Researcher: The target is UDP-N-acetylmuramoyl-L-alanyl-D-glutamate--2,6-diaminopimelate ligase from Eubacteriales, possibly one domain of it: MELVPISKKFTILLDYAHNEVSTESLLTTLRAYKPHRLVVVFGCGGNRSKLRRYGMGEICAKMADFSILTEDNNRFEKVEDILADIRVGMNKGNPDAKFVEIPDRLDALHYAVDHAQEGDLIAVIGKGHETYRDREGVKTPFLERELLEEYAQQIGLE

The starting nanobody is: QVKLEESGGGLVQAGRSLRLSCAASEHISSFDAMGWFRQAPGKERESVAVIDLIEGITSYADSVKGRFTISRDNAKKTLYLQMNSLKPEDTAVYYCAASGLRVISAVSWGQGTQVTVSS

The predicted pose of the binder on its target:
């Protein structure tokens, strides 16, 4: 769990949580801080177990106030197919769950920052300190801490 | 540069089997995923079977589940596709692909091998 101190008004952090058990543990811990909202930014890997997608969707729907569903490492799978599986889990966990789907992870990070409310706790999970994203088997640089810091500077965030 | 060379394609009657091989220039441990893709005339290349080499999970297109099996032989640096119960719809050029472990990497593609299934 790594804090990214880009604002005094809300908290954003990075974590490796990428399965139902680790995500439940993280969100349980974060709920103890009594944030205004608990927001989760997450995706699931392509060419990996679909059970993880269903489980991640279910636990985030139950425990987050708002979720931003996006890519992680798609590998050779289409992001739309991965998001559809996560959505099944979201609906099973809470039919009234509040979420958006933003396939591009950089756009998802910007969305999280742009729509952050005072006192929000935003957990960006799955990649942790990973330095890349995988699209169609091609790995390109993707360092979430740096991308968030750069965006915060770009928009003049306190 | 990784080189991949497919073999085992050919003309075969519907209902029969073929086994495709993909010889890699590097040990399989150099990759985090490998797979078989195919492209029929006038269609986009589609994923057929993928093996995640980190967790060992295999994925298959719905159209081939139960008929095709992806496997590997690490000692021979070879990926296989066992294709059973072939159908005319399986007619395509089959490509082997590998994704490397390095942070900045491209996908390596083979030249392809033709599979033609006659009725």
């Amino acid at each position: 769990m790594e804090l990214v101190p880009i604002s005094k008004k809300f908290t954003i952090l990075l974590d490796y949580a990428h399965n139902e058990v680790s995500t439940e543990s993280l969100l349980t811990t974060l709920r103890a801080y009594k944030p205004h909202r608990l927001v989760v930014v997450f995706g699931c890997g392509g060419n990996r177990s679909k059970l993880r997608r269903y489980g991640m969707g279910e636990i985030c729907a139950k425990m987050a106030d708002f979720s931003i569903l996006t890519e992680d490492n798609n590998r050779f799978e289409k992001v739309e197919d991965i998001l559809a599986d996560i959505r099944v889990g979201m609906n099973k966990g809470n039919p009234d769950a509040k979420f958006v789907e933003i396939p591009d992870r950089l756009d998802a990070l910007h969305y999280a920052v742009d729509h952050a409310q005072e006192g929000d706790l935003i957990a960006v999970i799955g990649k942790g300190h990973e330095t890349y994203r995988d699209r169609e088997g091609v790995k390109t640089p993707f360092l979430e801490r740096e991308l968030l810091e750069e965006y915060a500077q770009q928009i003049g965030l306190e | 540069q990784v080189k991949l060379e497919e073999s085992g394609g050919g003309l075969v009657q519907a209902g029969r089997s073929l086994r495709l091989s993909c010889a890699a220039s590097e040990h399989i441990s150099s990759f985090d995923a490998m797979g078989w893709f195919r492209q029929a005339p006038g269609k986009e290349r589609e994923s057929v079977a993928v093996i995640d080499l980190i967790e060992g999970i295999t994925s298959y297109a719905d159209s081939v589940k139960g008929r095709f099996t992806i496997s590997r032989d690490n000692a021979k640096k070879t990926l296989y596709l066992q294709m059973n119960s072939l159908k005319p719809e399986d007619t395509a050029v089959y490509y082997c692909a590998a994704s490397g472990l390095r942070v900045i990497s491209a996908v390596s593609w083979g030249q392809g091998t033709q599979v033609t299934v006659s009725s």

With each chain numbered sequentially, what does the site look like?

Modeller: Nothing here is measured in a lab; the structures and the effect of every swap are computed. The target offers a basic patch around Arg48 and Arg52, a loop carrying Phe76, and a stretch of strand and loop from Tyr132 to Pro141. The binder's CDR2 meets the arginines, while CDR3 runs along that stretch. This design is our first baseline.

Researcher: What happens with D32H/S59T?

Modeller: This mutant is predicted to be severely damaging, with no reliable binding pose. The binder's Asp32, in CDR1, forms a salt bridge with target Lys139, whereas Ser59 in CDR2 only grazes target Asn47. Losing the charge is a plausible cause, but the swaps aren't separated.

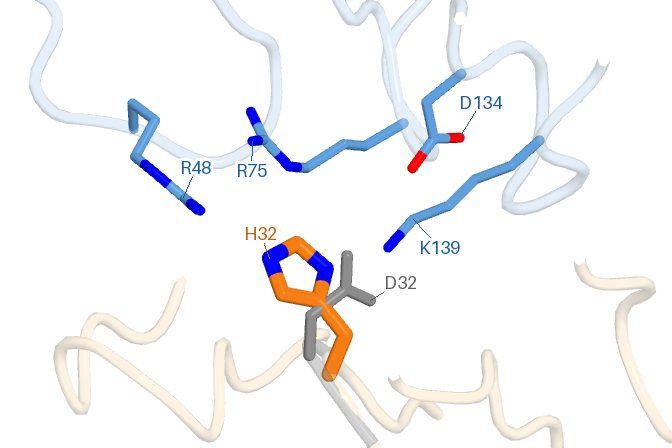
D32H near target Arg48, Arg75, Asp134 and Lys139, with the old side chain gray, the new one orange and target residues blue. In every panel, a dashed line is a polar contact in that particular model; the description keeps to bonds found in a majority of the models.

Researcher: And R102E/V107M, both in CDR3?

Modeller: The pair is predicted to weaken binding greatly, leaving the pose uncertain. Binder Arg102 hardly reaches target Lys139, but Val107 sits against target Phe76, Gly137 and Val138. A longer methionine may fit poorly there, though the charge reversal could also matter.

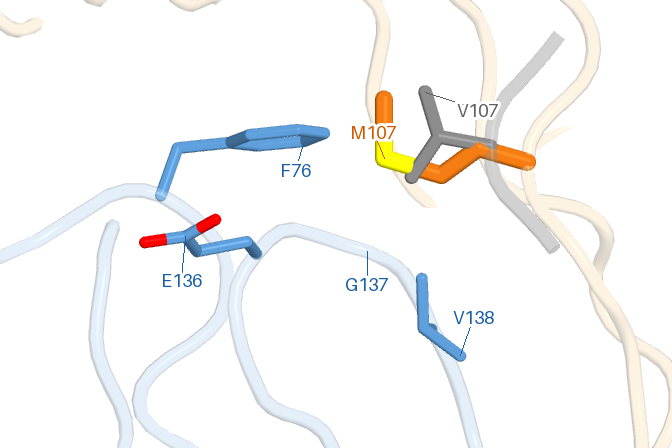
V107M beside target Phe76, Glu136, Gly137 and Val138.

Researcher: What about I57V/V103P?

Modeller: That mutant is predicted to bind far more tightly and becomes the baseline. In CDR2, Val57 keeps isoleucine's contact with target Arg48 but drops Ser49. In CDR3, Pro103 rests on target Tyr132 as valine did, and binder Ser99 loses a hydrogen bond to the target's Gly137 backbone. These contacts don't explain the gain. Proline might steady the loop, but neither swap can take the credit alone.

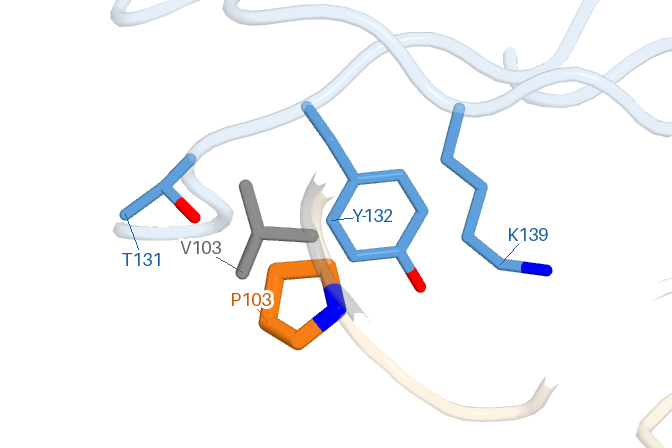
V103P near target Thr131, Tyr132 and Lys139.

Researcher: How does D32E/E55T fare?

Modeller: It is expected to reduce affinity sharply, and no dependable pose emerges. In the baseline, binder Asp32 pairs with target Arg75 and Lys139, and Glu55 in CDR2 pairs with target Arg48 and Arg52. Glutamate keeps the first charge but extends it, while threonine removes the second. Either could upset the salt bridges.

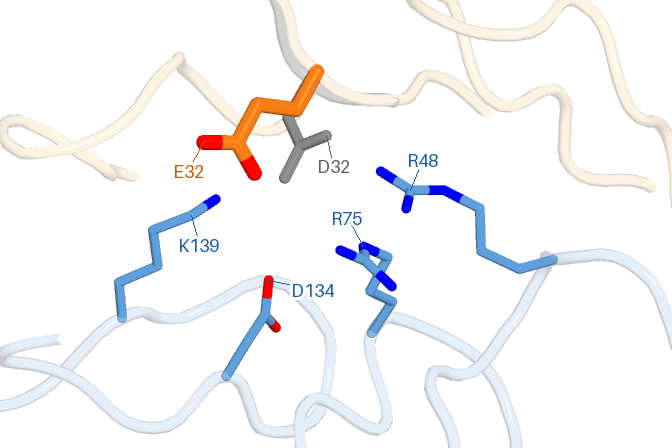
D32E laid onto the earlier design's pose, with target Arg48, Arg75, Asp134 and Lys139.

Researcher: What does S99D/P103I do?

Modeller: It is predicted to be highly damaging, without a trustworthy pose. The binder's small Ser99 lies against target Phe76 and Gly137, where a charge may be hard to bury. The proline on target Tyr132 is replaced too, so the cause stays open.

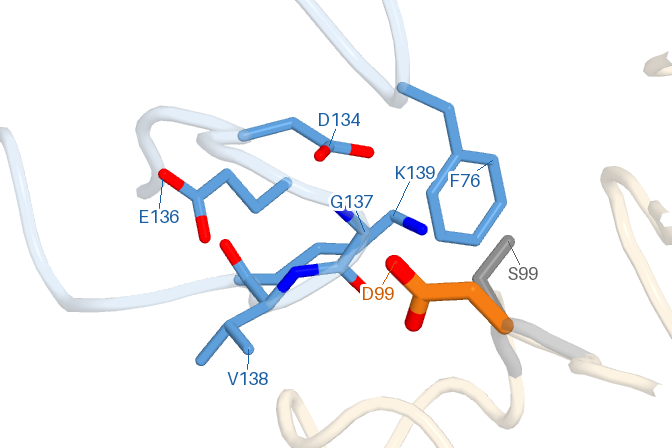
S99D laid onto the earlier design's pose, with target Phe76, Asp134, Glu136, Gly137, Val138 and Lys139.

Researcher: And E55D/S99T?

Modeller: These swaps are predicted to weaken binding greatly, and the pose is unresolved. Aspartate may be too short to reach the target arginines as Glu55 does, and threonine's extra methyl may crowd target Phe76 and Gly137. Both are chemically conservative, which suggests that geometry matters at one or both positions.

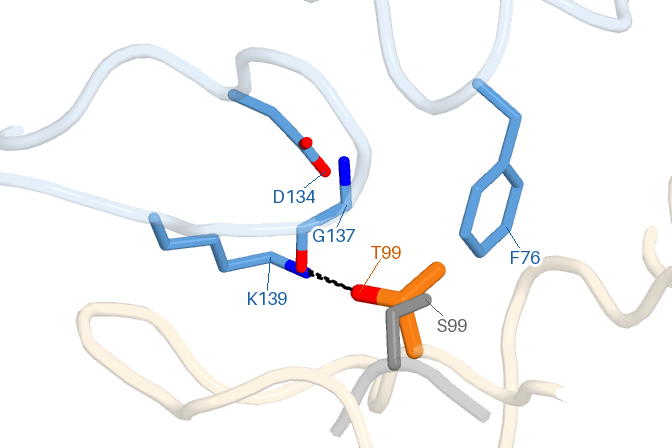
S99T among target Phe76, Asp134, Gly137 and Lys139.

Researcher: What about G100Q?

Modeller: The mutant is predicted to bind much more weakly, with no convincing pose. Binder Gly100 hydrogen-bonds to target Lys139 through its backbone, which glutamine could also do. The contacts leave this unexplained, though this version of CDR3 may need glycine's flexibility.

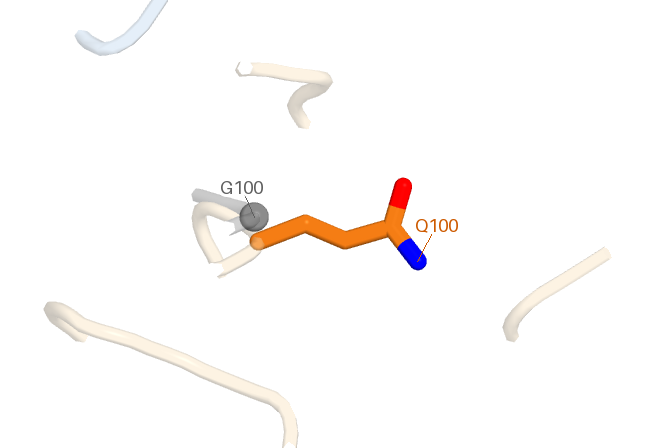
G100Q laid onto the earlier design's pose, with no target residue close enough to draw.

Researcher: What is the effect of D52G?

Modeller: It is predicted to be advantageous and joins the baseline. Binder Asp52, in CDR2, had a salt bridge with target Arg48, whereas glycine only brushes Asn47. Binder Glu55 loses its bridge to Arg48 too, but gains a hydrogen bond to the target's Ser49 backbone. Binder Ile54 now leans on Arg48, and Asp32 on Arg75. Removing the side chain seems to let its neighbours settle better.

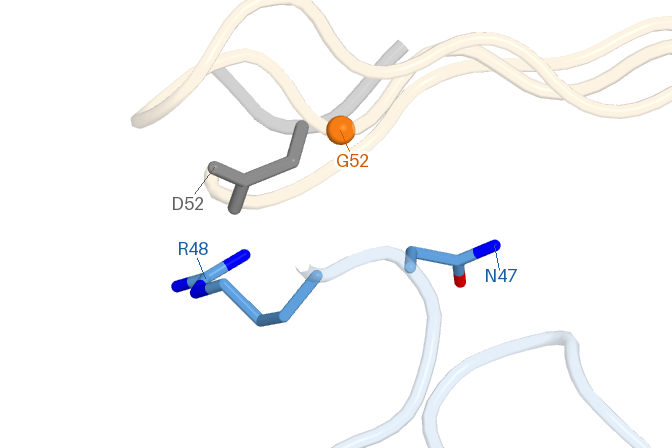
D52G beside target Asn47 and Arg48.

Researcher: And I54Q?

Modeller: That swap is predicted to be tolerated, with essentially no change, so the baseline keeps Ile54. Glutamine lies against target Arg48 just as isoleucine does, suggesting that this contact needn't be strictly hydrophobic.

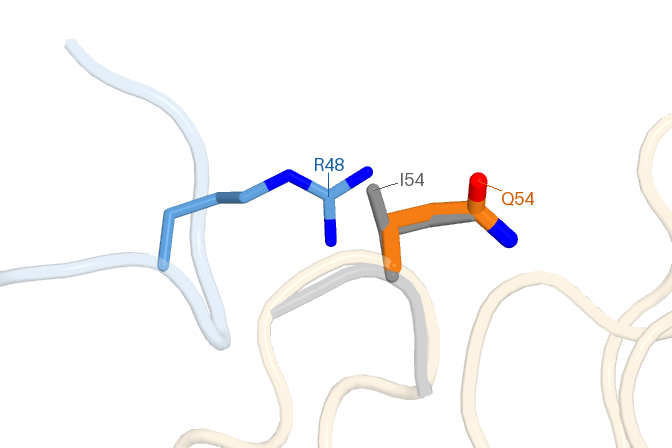
I54Q next to target Arg48.

Researcher: How about S105D/V107F?

Modeller: The pair is expected to reduce affinity greatly. Binder Ser105 shares a backbone-to-backbone hydrogen bond with target Lys139, but Asp105 holds no lasting contact. Phe107 retains valine's partners, yet binder Ile104 leaves target Thr140 and Pro141. New hydrogen bonds from binder Ser99 to target Gly137 and Lys139 apparently don't compensate. CDR3 seems to lift off the strand, through either swap or both.

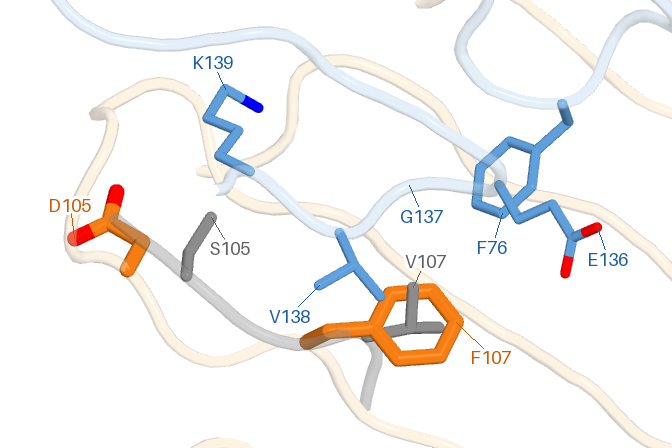
S105D/V107F with target Phe76, Glu136, Gly137, Val138 and Lys139.

Researcher: What happens with A33L/V57L?

Modeller: This mutant is predicted to bind more weakly. In CDR1, Ala33 touches target Phe76, and leucine adds Asn47 and Arg75. Leu57 stays on target Arg48, and binder Ser59 gains a hydrogen bond to Asn47. However, binder Asp32 stops nestling against Arg75, as do Ile54 and Glu55 against Arg48. The added bulk may displace more useful contacts.

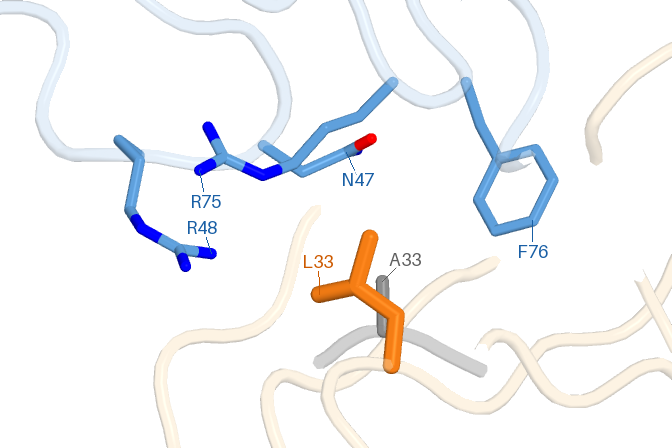
A33L among target Asn47, Arg48, Arg75 and Phe76.

Researcher: And A33L/G52K?

Modeller: It is predicted to be severely damaging, with no credible pose. Leucine again adds bulk beside target Phe76, while lysine brings a long, positive side chain near target Arg48. Crowding and repulsion are both plausible, but can't be told apart.

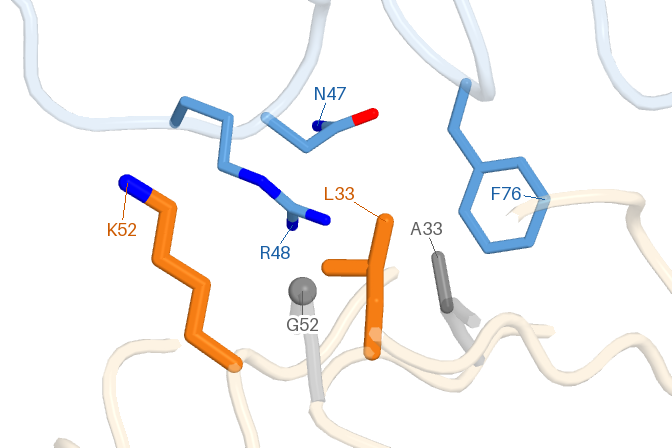
A33L/G52K near target Asn47, Arg48 and Phe76.

Researcher: What about P103Q/V107I?

Modeller: These swaps are predicted to weaken binding greatly. Gln103 still meets target Tyr132, and Ile107 still meets target Phe76, Gly137 and Val138. With the same partners throughout, the contacts don't account for the drop.

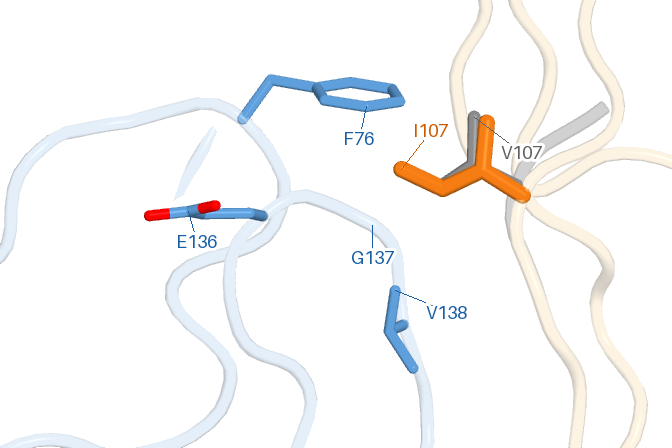
V107I beside target Phe76, Glu136, Gly137 and Val138.

Researcher: How does G100Q/P103V do?

Modeller: It is expected to enhance affinity and becomes the baseline. Gln100 keeps the backbone hydrogen bond to target Lys139, while the restored Val103 leaves target Tyr132 and just skims Lys139. G100Q was very unfavorable alongside Pro103 and Asp52, so its effect appears to depend on context. Removing proline may let the loop accommodate it, although Gly52 could contribute too.

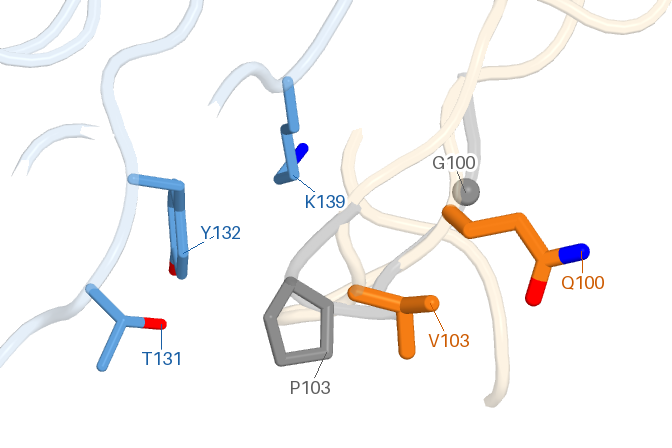
G100Q/P103V near target Thr131, Tyr132 and Lys139.

Researcher: And V107F by itself?

Modeller: That mutant is predicted to bind far more weakly. Binder Val107 fits against target Phe76 and Gly137, but phenylalanine loses both and touches Val138 instead. Binder Ala97 reaches Phe76, and Ser99 gains hydrogen bonds to target Asp134 and Lys139, without making up the loss. The ring is probably too large, consistent with the poor showing of every mutant that enlarges this position.

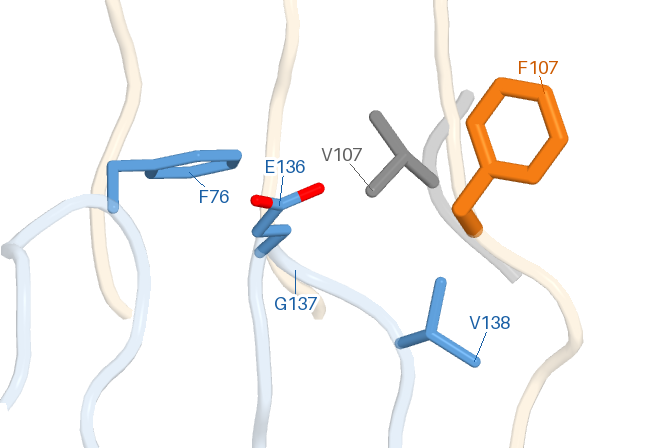
V107F beside target Phe76, Glu136, Gly137 and Val138.

Researcher: Which design comes out best overall?

Modeller: The one carrying D52G/I57V/G100Q, with position 103 back at valine. It is predicted to bind far more tightly than the start, with a confidently modelled interface: QVKLEESGGGLVQAGRSLRLSCAASEHISSFDAMGWFRQAPGKERESVAVIGLIEGVTSYADSVKGRFTISRDNAKKTLYLQMNSLKPEDTAVYYCAASQLRVISAVSWGQGTQVTVSS

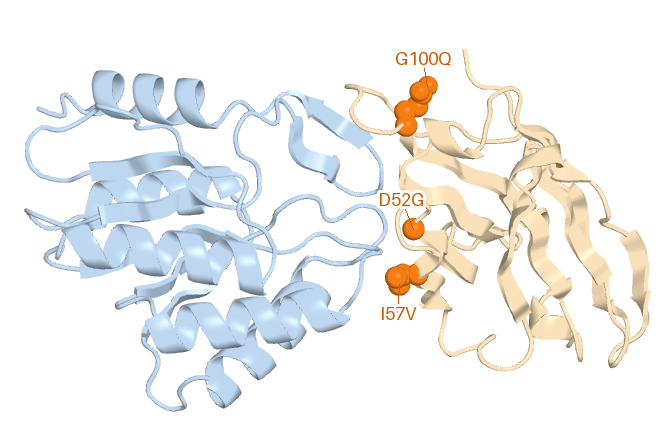
The whole final complex, with the target pale blue, the binder pale orange and side chains that differ from the start as orange spheres.

Researcher: So what does this target want from a binder?

Modeller: The predictions favor well-placed acids facing its basic residues: binder Asp32 against target Arg48, Arg75 and Lys139, and Glu55 against target Arg52. At binder position 52, glycine does better than another acid. Nearby, Val57 and either isoleucine or glutamine at 54 cover target Arg48.

They also favor a close fit around target Phe76, from binder Ala33, Phe37, Val50, Ser99 and Val107. CDR3 holds target Lys139 through backbone hydrogen bonds at 100 and 105, while hydrophobic Ile104 spans target Tyr132 and Lys139 to Pro141. Positions 100 and 103 are best chosen together.

The clearest thing to avoid is a large ring at 107. On the less certain evidence of paired swaps, the predictions also disfavor added bulk at 33 or 99, lysine at 52, aspartate at 105, and changing the length or charge of the acids at 32 and 55.